# Side-chain edits in a minibinder for a phage VRR-NUC domain protein

An exposed leucine marked the binding site on the target, a VRR-NUC domain containing protein from Caudoviricetes. In the starting design, a 90-residue minibinder, side chains from two helices gathered around it. All structures and outcomes described here were computed, and none has been checked by experiment.

Target sequence: MKESHFQSQVIMLAKLHGWLVMHTRAVEIRPGVWKTPLTGHPGFPDLVLCHQRGRGLIFAELKSDMGRLSDSQELWLQAINENGAEHCVWRPKDIDAISTRLARRPDHD

Starting binder sequence: MSRKEYLRRRLRNLMEAFRDVAKRISDLEEFKEEVLEVNYQIIGAFFGEEPEIENGLKRAAKRKVDEARSIDELLEAAEEVFRLMKRNVR

The predicted pose of the binder on its target:
């Protein structure tokens, strides 16, 4: 499965389970030239998921099964974790665990 | 993991998500719109390079969703579409 199909499926599951979704992505402004339409430090997580009914706030980096974090992505991961927020690195092999996390109801646990 | 197994897992997870929506949604027509949009997206993701299959699945999804008269029938319609998708993956 291509990373783009994985990403769209994660977003779809999150929305269905009641999460607000912020998604960052690069856009091709000219052939071969890609820009993310954001300013600030590079490497911000691909997704921010915030549940409307208290299931959590998640910063999620989406990778292929073999993909690695860049140094800038690792900086964000560490900084987010230092502030006590949930940061996940999600890969296609994790899809069942992702679905379980998105369906979880913390008020019943 | 094979393409068929990955599709099967994705569809199972989507059905569980639809059941979660069903617990809180009361407007059948609103839910139909959401189910159909989701069906179109996943059909496109798996069959977008096979236009005859893609279009046939989208037409079947539209018909089955439109015919549903209750939330339970809509959930069954989604399951039927997902079974059709699984039959069509190589």
């Amino acid at each position: 499965m291509k990373e783009s199909h994985f990403q769209s499926q994660v977003i779809m599951l999150a929305k269905l389970h009641g999460w607000l979704v912020m998604h960052t992505r690069a856009v091709e402004i000219r052939p071969g030239v890609w820009k993310t339409p954001l300013t600030g430090h590079p490497g911000f997580p691909d997704l921010v998921l915030c549940h409307q009914r208290g299931r959590g706030l998640i910063f999620a980096e989406l990778k292929s099964d073999m993909g690695r974090l860049s140094d800038s992505q690792e900086l964000w991961l560490q900084a987010i974790n230092e502030n006590g927020a949930e940061h996940c690195v999600w890969r296609p092999k994790d899809i069942d665990a992702i679905s379980t996390r998105l369906a979880r109801r913390p008020d019943h646990d | 993991m094979s393409r068929k197994e990955y599709l099967r897992r994705r569809l199972r997870n989507l059905m569980e998500a639809f059941r979660d929506v069903a617990k809180r949604i009361s407007d059948l027509e609103e839910f139909k719109e959401e189910v159909l949009e989701v069906n179109y997206q996943i059909i496109g993701a798996f069959f977008g390079e096979e236009p005859e299959i893609e279009n046939g699945l989208k037409r079947a999804a539209k018909r089955k969703v439109d015919e549903a008269r209750s939330i339970d029938e809509l959930l069954e319609a989604a399951e039927e579409v997902f079974r059709l998708m699984k039959r069509n993956v190589r």

That leucine, Leu16, shared a target helix with His5, Ser8, Gln9, Met12, Leu13 and His17. Another target helix supplied Ile95, Asp96 and Ser99, while Arg55 and Arg105 lay in loops. Each mutant was made from, and compared with, the best design so far, called the baseline.

## Ala45Gln

In our computational screen, Ala45Gln was predicted to weaken binding. Ala45, in binder helix 2, had rested against target His5 and hydrogen bonded to it through the backbone. The mutant could not be placed reliably on the target, so the cause remained unclear. The starting design stayed the baseline.

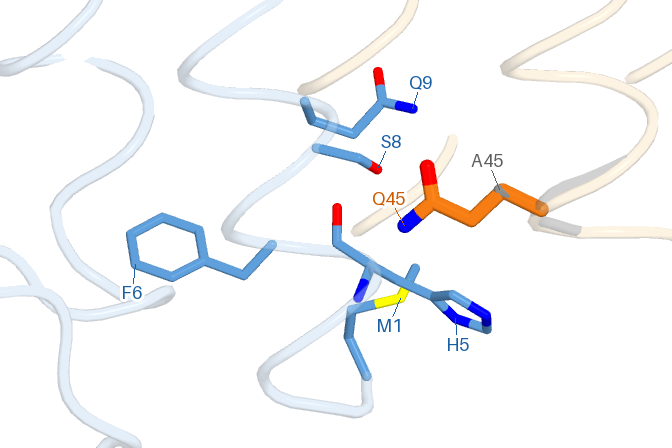
Ala45Gln overlaid on the baseline pose, with the old side chain in gray, the new one in orange, and target residues including His5, Ser8 and Gln9 in blue. In every panel, a dashed line is a polar contact in that particular model; the description keeps to bonds found in a majority of the models.

## Val21Arg

The Val21Arg change greatly helped predicted binding and became the baseline. At this helix 1 position, arginine lay against target Leu16 as valine had, while binder Leu14 lost contact with target Met12, and binder Glu34 and Val38 with Leu16. Arginine can cover a nonpolar surface with its hydrocarbon stem while keeping its charge in water, but the contacts did not explain so large a gain.

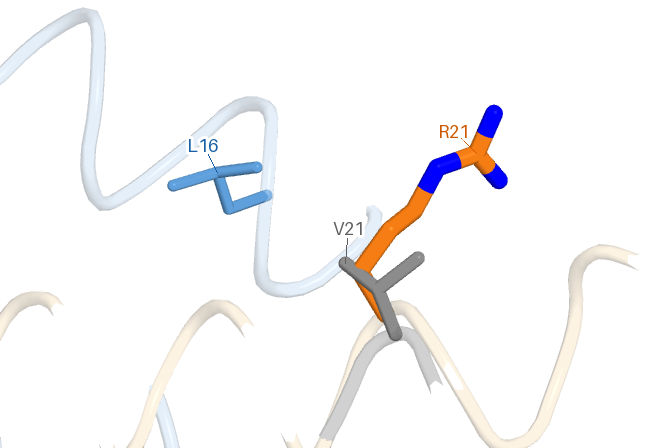
Val21Arg beside target Leu16.

## Asn13Leu

The model suggested that Asn13Leu left affinity about where it was. Asn13, in binder helix 1, had hydrogen bonded to target Asp96 and Ser99. Leucine gave up those bonds and leaned on target Ile95 and Ser99, so nonpolar contact may have compensated for the loss. Asparagine was retained.

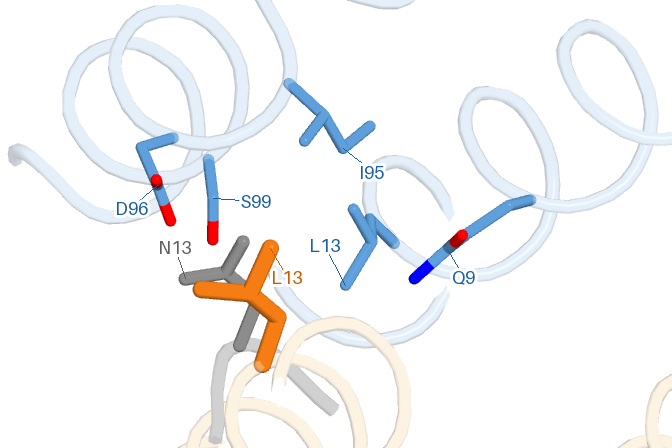
Asn13Leu near target Ile95, Asp96 and Ser99.

## Tyr6Gly

Tyr6Gly was predicted to leave binding essentially unchanged. The tyrosine, early in binder helix 1, had covered target Met1 and Ile95, whereas glycine made no lasting contact. The ring apparently added little to this baseline despite its size. The edit was not carried forward.

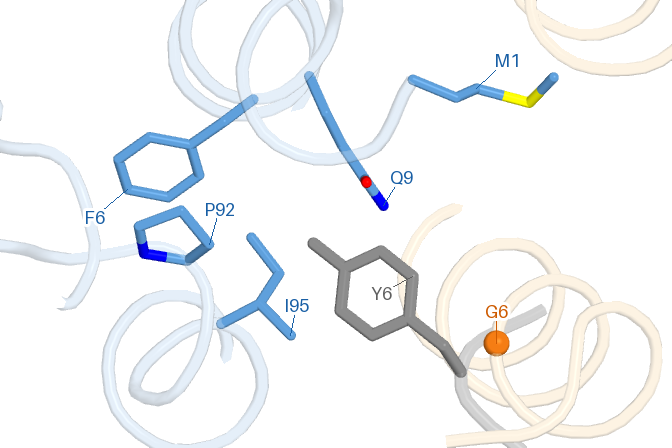
Tyr6Gly near target Met1, Pro92 and Ile95.

## Asp20Pro

The Asp20Pro change severely hurt predicted binding and was dropped. Binder Asp20 had lain against target His17, hydrogen bonded to it, and formed a salt bridge with target Arg55. The mutant had no dependable pose. Proline removes the carboxylate and also lacks the backbone amide hydrogen that a helix needs, so either loss could have contributed.

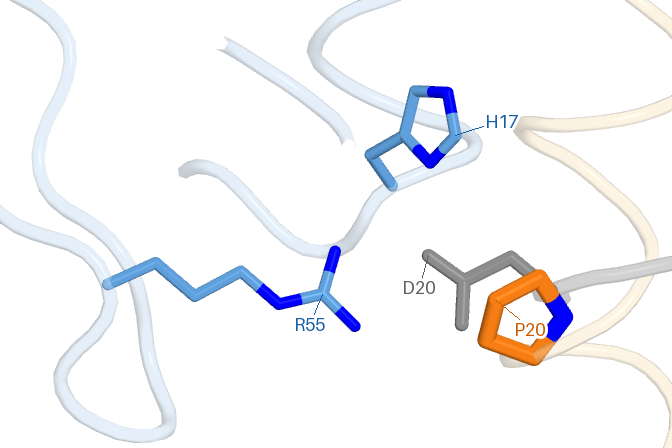
Asp20Pro overlaid on the baseline pose, with target His17 and Arg55.

## Arg9Ser

Modelled affinity stayed about the same with Arg9Ser. Arg9, in binder helix 1, had touched target Asp96 and formed a salt bridge with it. Serine hydrogen bonded to the same aspartate, which may have been an adequate substitute. Elsewhere, binder Arg24 came near the similarly charged target Arg55. The baseline kept Arg9.

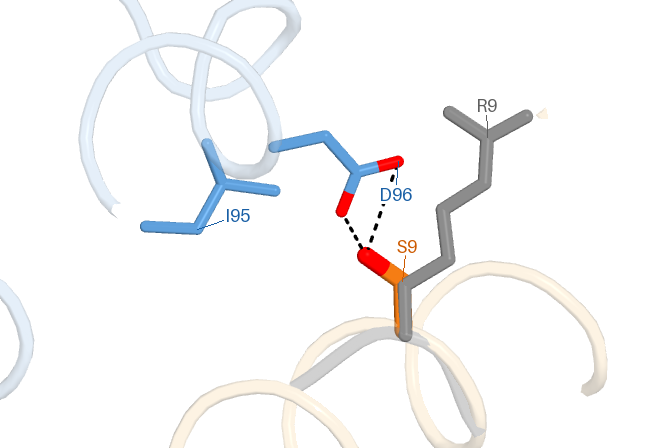
Arg9Ser with target Ile95 and Asp96.

## Arg9Val + Arg21Trp

In the screen, Arg9Val + Arg21Trp was predicted to weaken binding sharply. The pair removed the binder arginines that had met target Asp96 and Leu16, respectively, and no trustworthy pose emerged. Valine cannot offer the polar contact that arginine or serine made, and tryptophan may have been too bulky beside Leu16, but the two effects could not be separated. Neither edit was kept.

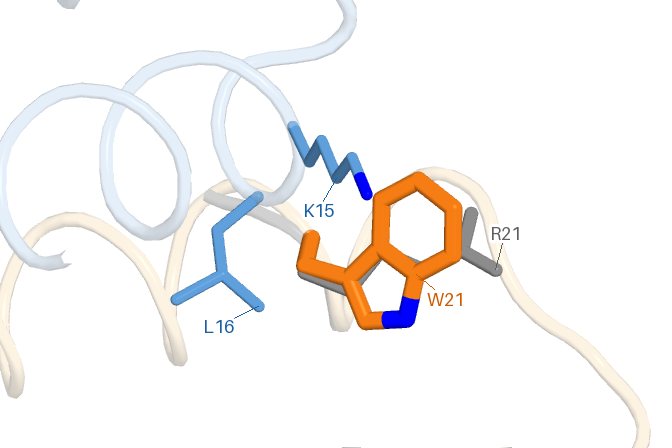
Arg21Trp overlaid on the baseline pose, with target Lys15 and Leu16.

## Asp20Ile + Phe46Ile

The Asp20Ile + Phe46Ile change badly hurt computed binding and was discarded. Binder Ile20 only grazed target His17 and Ala103, without the aspartate's hydrogen bond or salt bridge. In helix 2, Ile46 lost the phenylalanine's contact with target Met1. The binder also shifted, separating its Arg21 and Arg24 from target Leu16. Loss of a polar anchor at position 20 was a plausible cause, although this mutant did not isolate it.

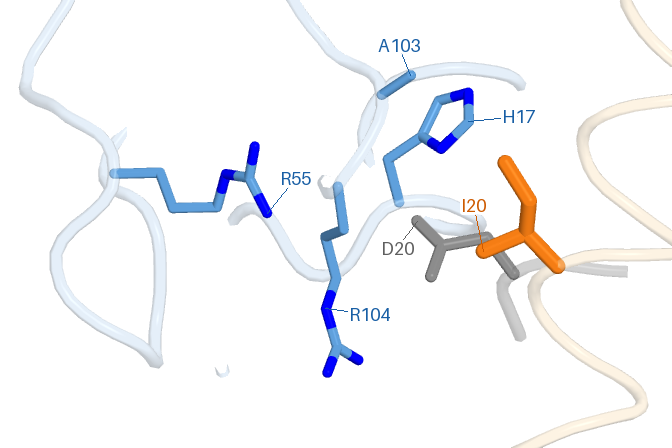
Asp20Ile near target His17, Arg55 and Ala103.

## Ala17Thr + Phe18Tyr

The model suggested that Ala17Thr + Phe18Tyr left affinity far lower than before. In binder helix 1, Ala17 had fitted against target Leu16 and His17, and Phe18 against Leu16. The mutant's placement was uncertain. Branched threonine may have crowded a tight spot, or the tyrosine hydroxyl may have been buried without a partner. Both edits were set aside.

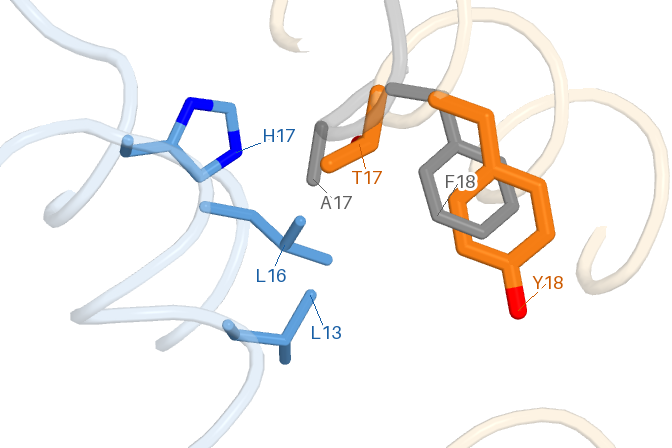
Ala17Thr + Phe18Tyr with target Leu13, Leu16 and His17.

## Phe18Trp + Arg21Val

Phe18Trp + Arg21Val was predicted to weaken binding greatly, and the baseline stood. Both binder positions had contacted target Leu16, and the mutant gave no reliable complex. Because it undid the favorable Val21Arg edit, the reversal alone might have accounted for the drop, leaving the effect of the larger ring at position 18 unknown.

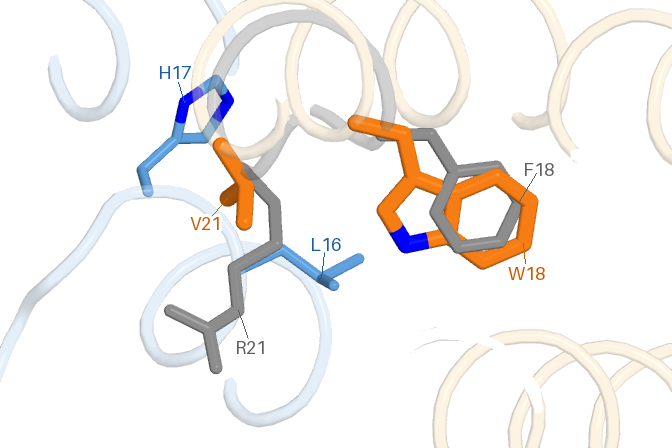
Phe18Trp + Arg21Val overlaid on the baseline pose, with target Leu16 and His17.

## Ala45Gln with Arg21 present

The Ala45Gln change helped predicted binding here and joined the baseline. Glutamine preserved alanine's contact with target His5 and reached far enough to hydrogen bond to target Ser8. The same edit had been unfavorable in the starting design, which differed only at binder position 21. Arg21 may have settled the binder into a pose where the longer side chain could find a partner.

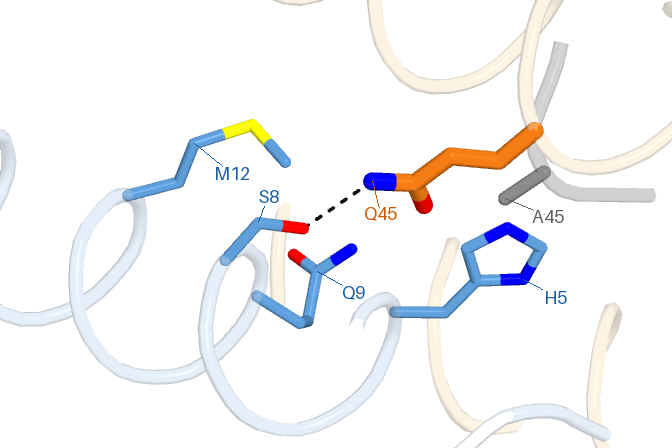
Ala45Gln with target His5, Ser8, Gln9 and Met12.

## Asn13Trp

Modelled affinity was lower after Asn13Trp, which was not kept. Tryptophan spread over target Leu13, Asp96 and Ser99 and still hydrogen bonded to Asp96, but asparagine's bond to Ser99 was gone. Binder Arg10 gained a backbone hydrogen bond to target Gln9. Since leucine had also lost the Ser99 bond without evident cost, the bulk of the ring was the likelier problem.

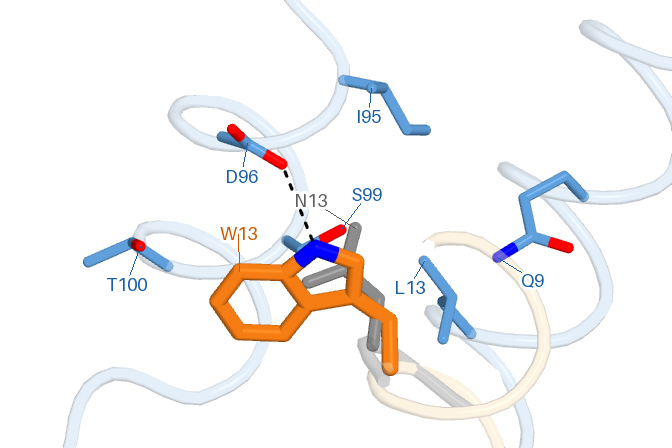
Asn13Trp near target Gln9, Leu13, Asp96 and Ser99.

## Leu14Ser

In our screen, Leu14Ser was predicted to weaken binding severely. Leu14, in binder helix 1, had nestled against target Leu13, and the mutant could not be positioned with confidence. A small polar serine probably left a gap in this nonpolar region and may also have made the helix less stable. Leucine stayed.

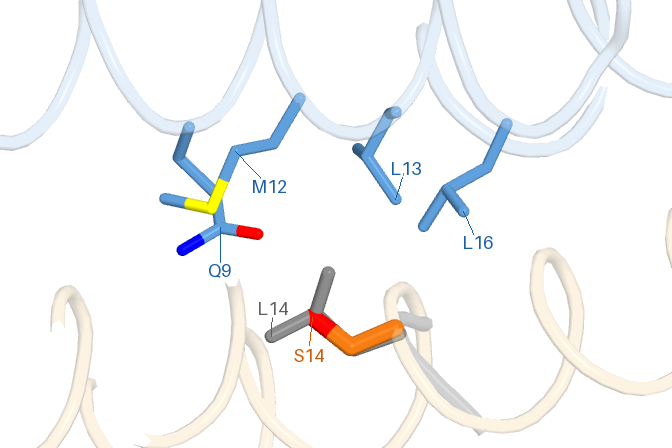
Leu14Ser overlaid on the baseline pose, with target Gln9, Met12, Leu13 and Leu16.

## Asp20Glu

The Asp20Glu change greatly hurt predicted binding and was rejected. Glutamate still touched target His17 but made neither the hydrogen bond to it nor the salt bridge to target Arg55. The charge was the same and the side chain only one methylene longer, which suggested that this site depended on exact placement of the carboxylate. The proline and isoleucine mutants were consistent with that reading.

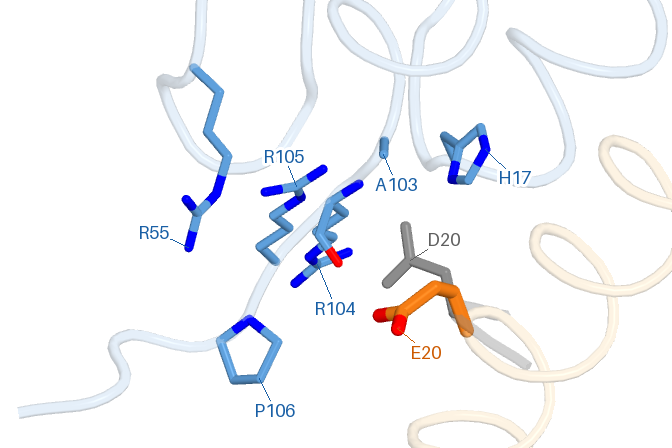
Asp20Glu near target His17, Arg55 and Arg105.

## Phe18Leu

The model suggested that Phe18Leu left affinity roughly unchanged. Leucine took over the ring's contact with target Leu16, and binder Leu14 regained contact with target Met12. A nonpolar side chain thus seemed sufficient here without being aromatic. The baseline retained Phe18.

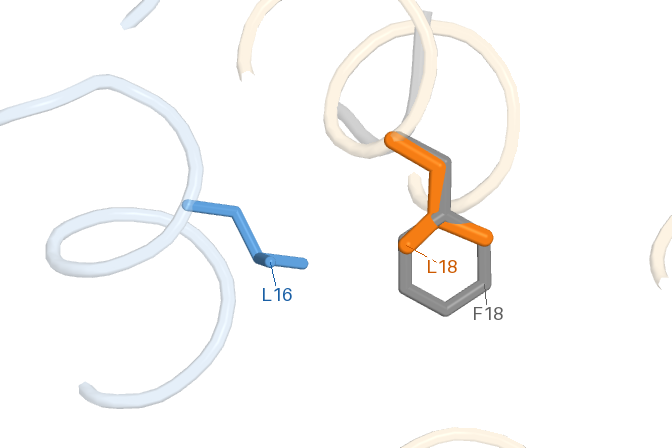
Phe18Leu beside target Leu16.

## Arg10Leu + Lys23Glu

Arg10Leu + Lys23Glu was predicted to strengthen binding greatly, and both helix 1 edits entered the baseline. Leu10 kept arginine's contact with target Gln9 and added one with the nonpolar Ile95. Lys23 had lacked a steady partner, whereas Glu23 formed a salt bridge with target Arg105. Binder Met1 also settled against target Lys93, and binder Tyr6 touched target Pro92 and hydrogen bonded to Gln9. Better nonpolar fit and better charge matching could both have contributed, but neither edit was tested alone.

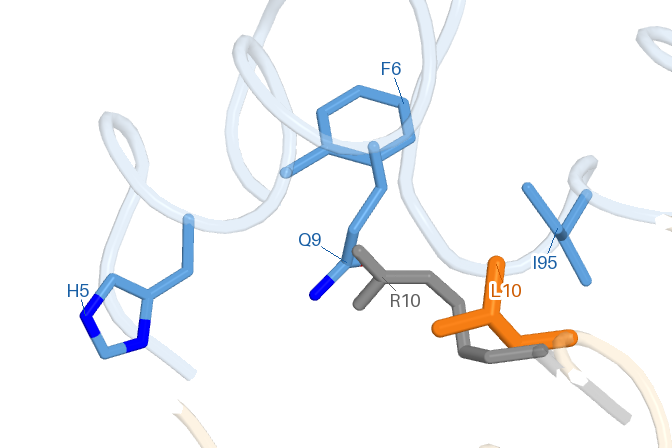
Arg10Leu with target His5, Phe6, Gln9 and Ile95.

## Glu16Arg + Glu23His

The Glu16Arg + Glu23His change was about neutral for predicted binding and was not adopted. Binder Glu16 had only brushed target His17, and arginine extended that faint contact to Ser99, Thr100 and Ala103. Binder positions 23 and 20 both lost their salt bridges to target Arg105, while binder Arg24 was no longer close to target Arg55. Relief of that repulsion may have offset the losses, or the bridges to Arg105 may have mattered little.

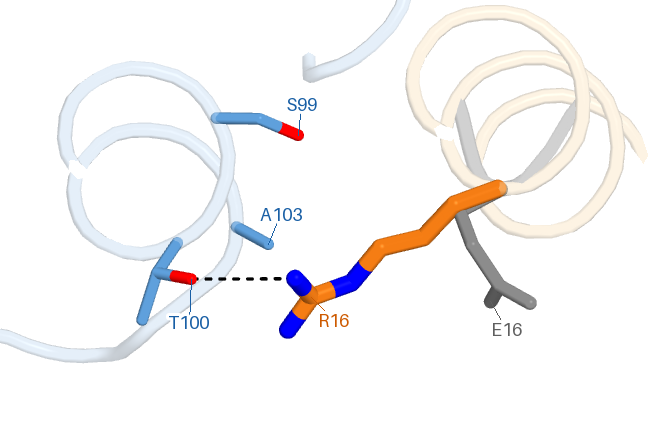
Glu16Arg with target Ser99, Thr100 and Ala103.

## Arg10Leu + Val21Arg + Lys23Glu + Ala45Gln

The best design of the series combined these four edits. Its predicted binding was far better than that of the starting design, and its interface was modelled with confidence.

Final binder sequence: MSRKEYLRRLLRNLMEAFRDRAERISDLEEFKEEVLEVNYQIIGQFFGEEPEIENGLKRAAKRKVDEARSIDELLEAAEEVFRLMKRNVR

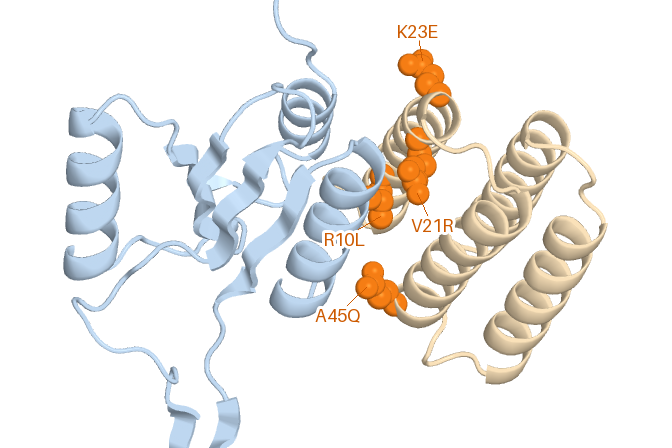
The final complex, with the target in pale blue, the binder in pale orange, and the side chains changed from the start as orange spheres.

## What the predictions favored

The predictions favored an interface carried mainly by binder helix 1, with a nonpolar center over target Leu13 and Leu16. This meant leucine at binder position 14, alanine at 17, phenylalanine or leucine at 18, and arginine rather than valine at 21. Beside that center, position 20 called for aspartate to engage target His17 and Arg55. Leucine at 10, against target Ile95, and glutamate at 23, facing target Arg105, were favored as a pair, although the salt bridge did not appear essential.

On helix 2, binder Val38, Gln41 and Ile42 covered target Met12 but were never varied. Glutamine at 45 supplied hydrogen bonds to target Ser8 and Gln9 in the final design, and was favored only once Arg21 was present. Binder positions 6, 9 and 13 were more forgiving, accepting glycine, serine and leucine, respectively.

The predictions argued against replacing binder Asp20, even with glutamate, and against serine at 14 or tryptophan at 13. Threonine at 17, tyrosine or tryptophan at 18, and tryptophan at 21 appeared only in unfavorable double mutants, so added bulk around target Leu16 remained a suspected liability.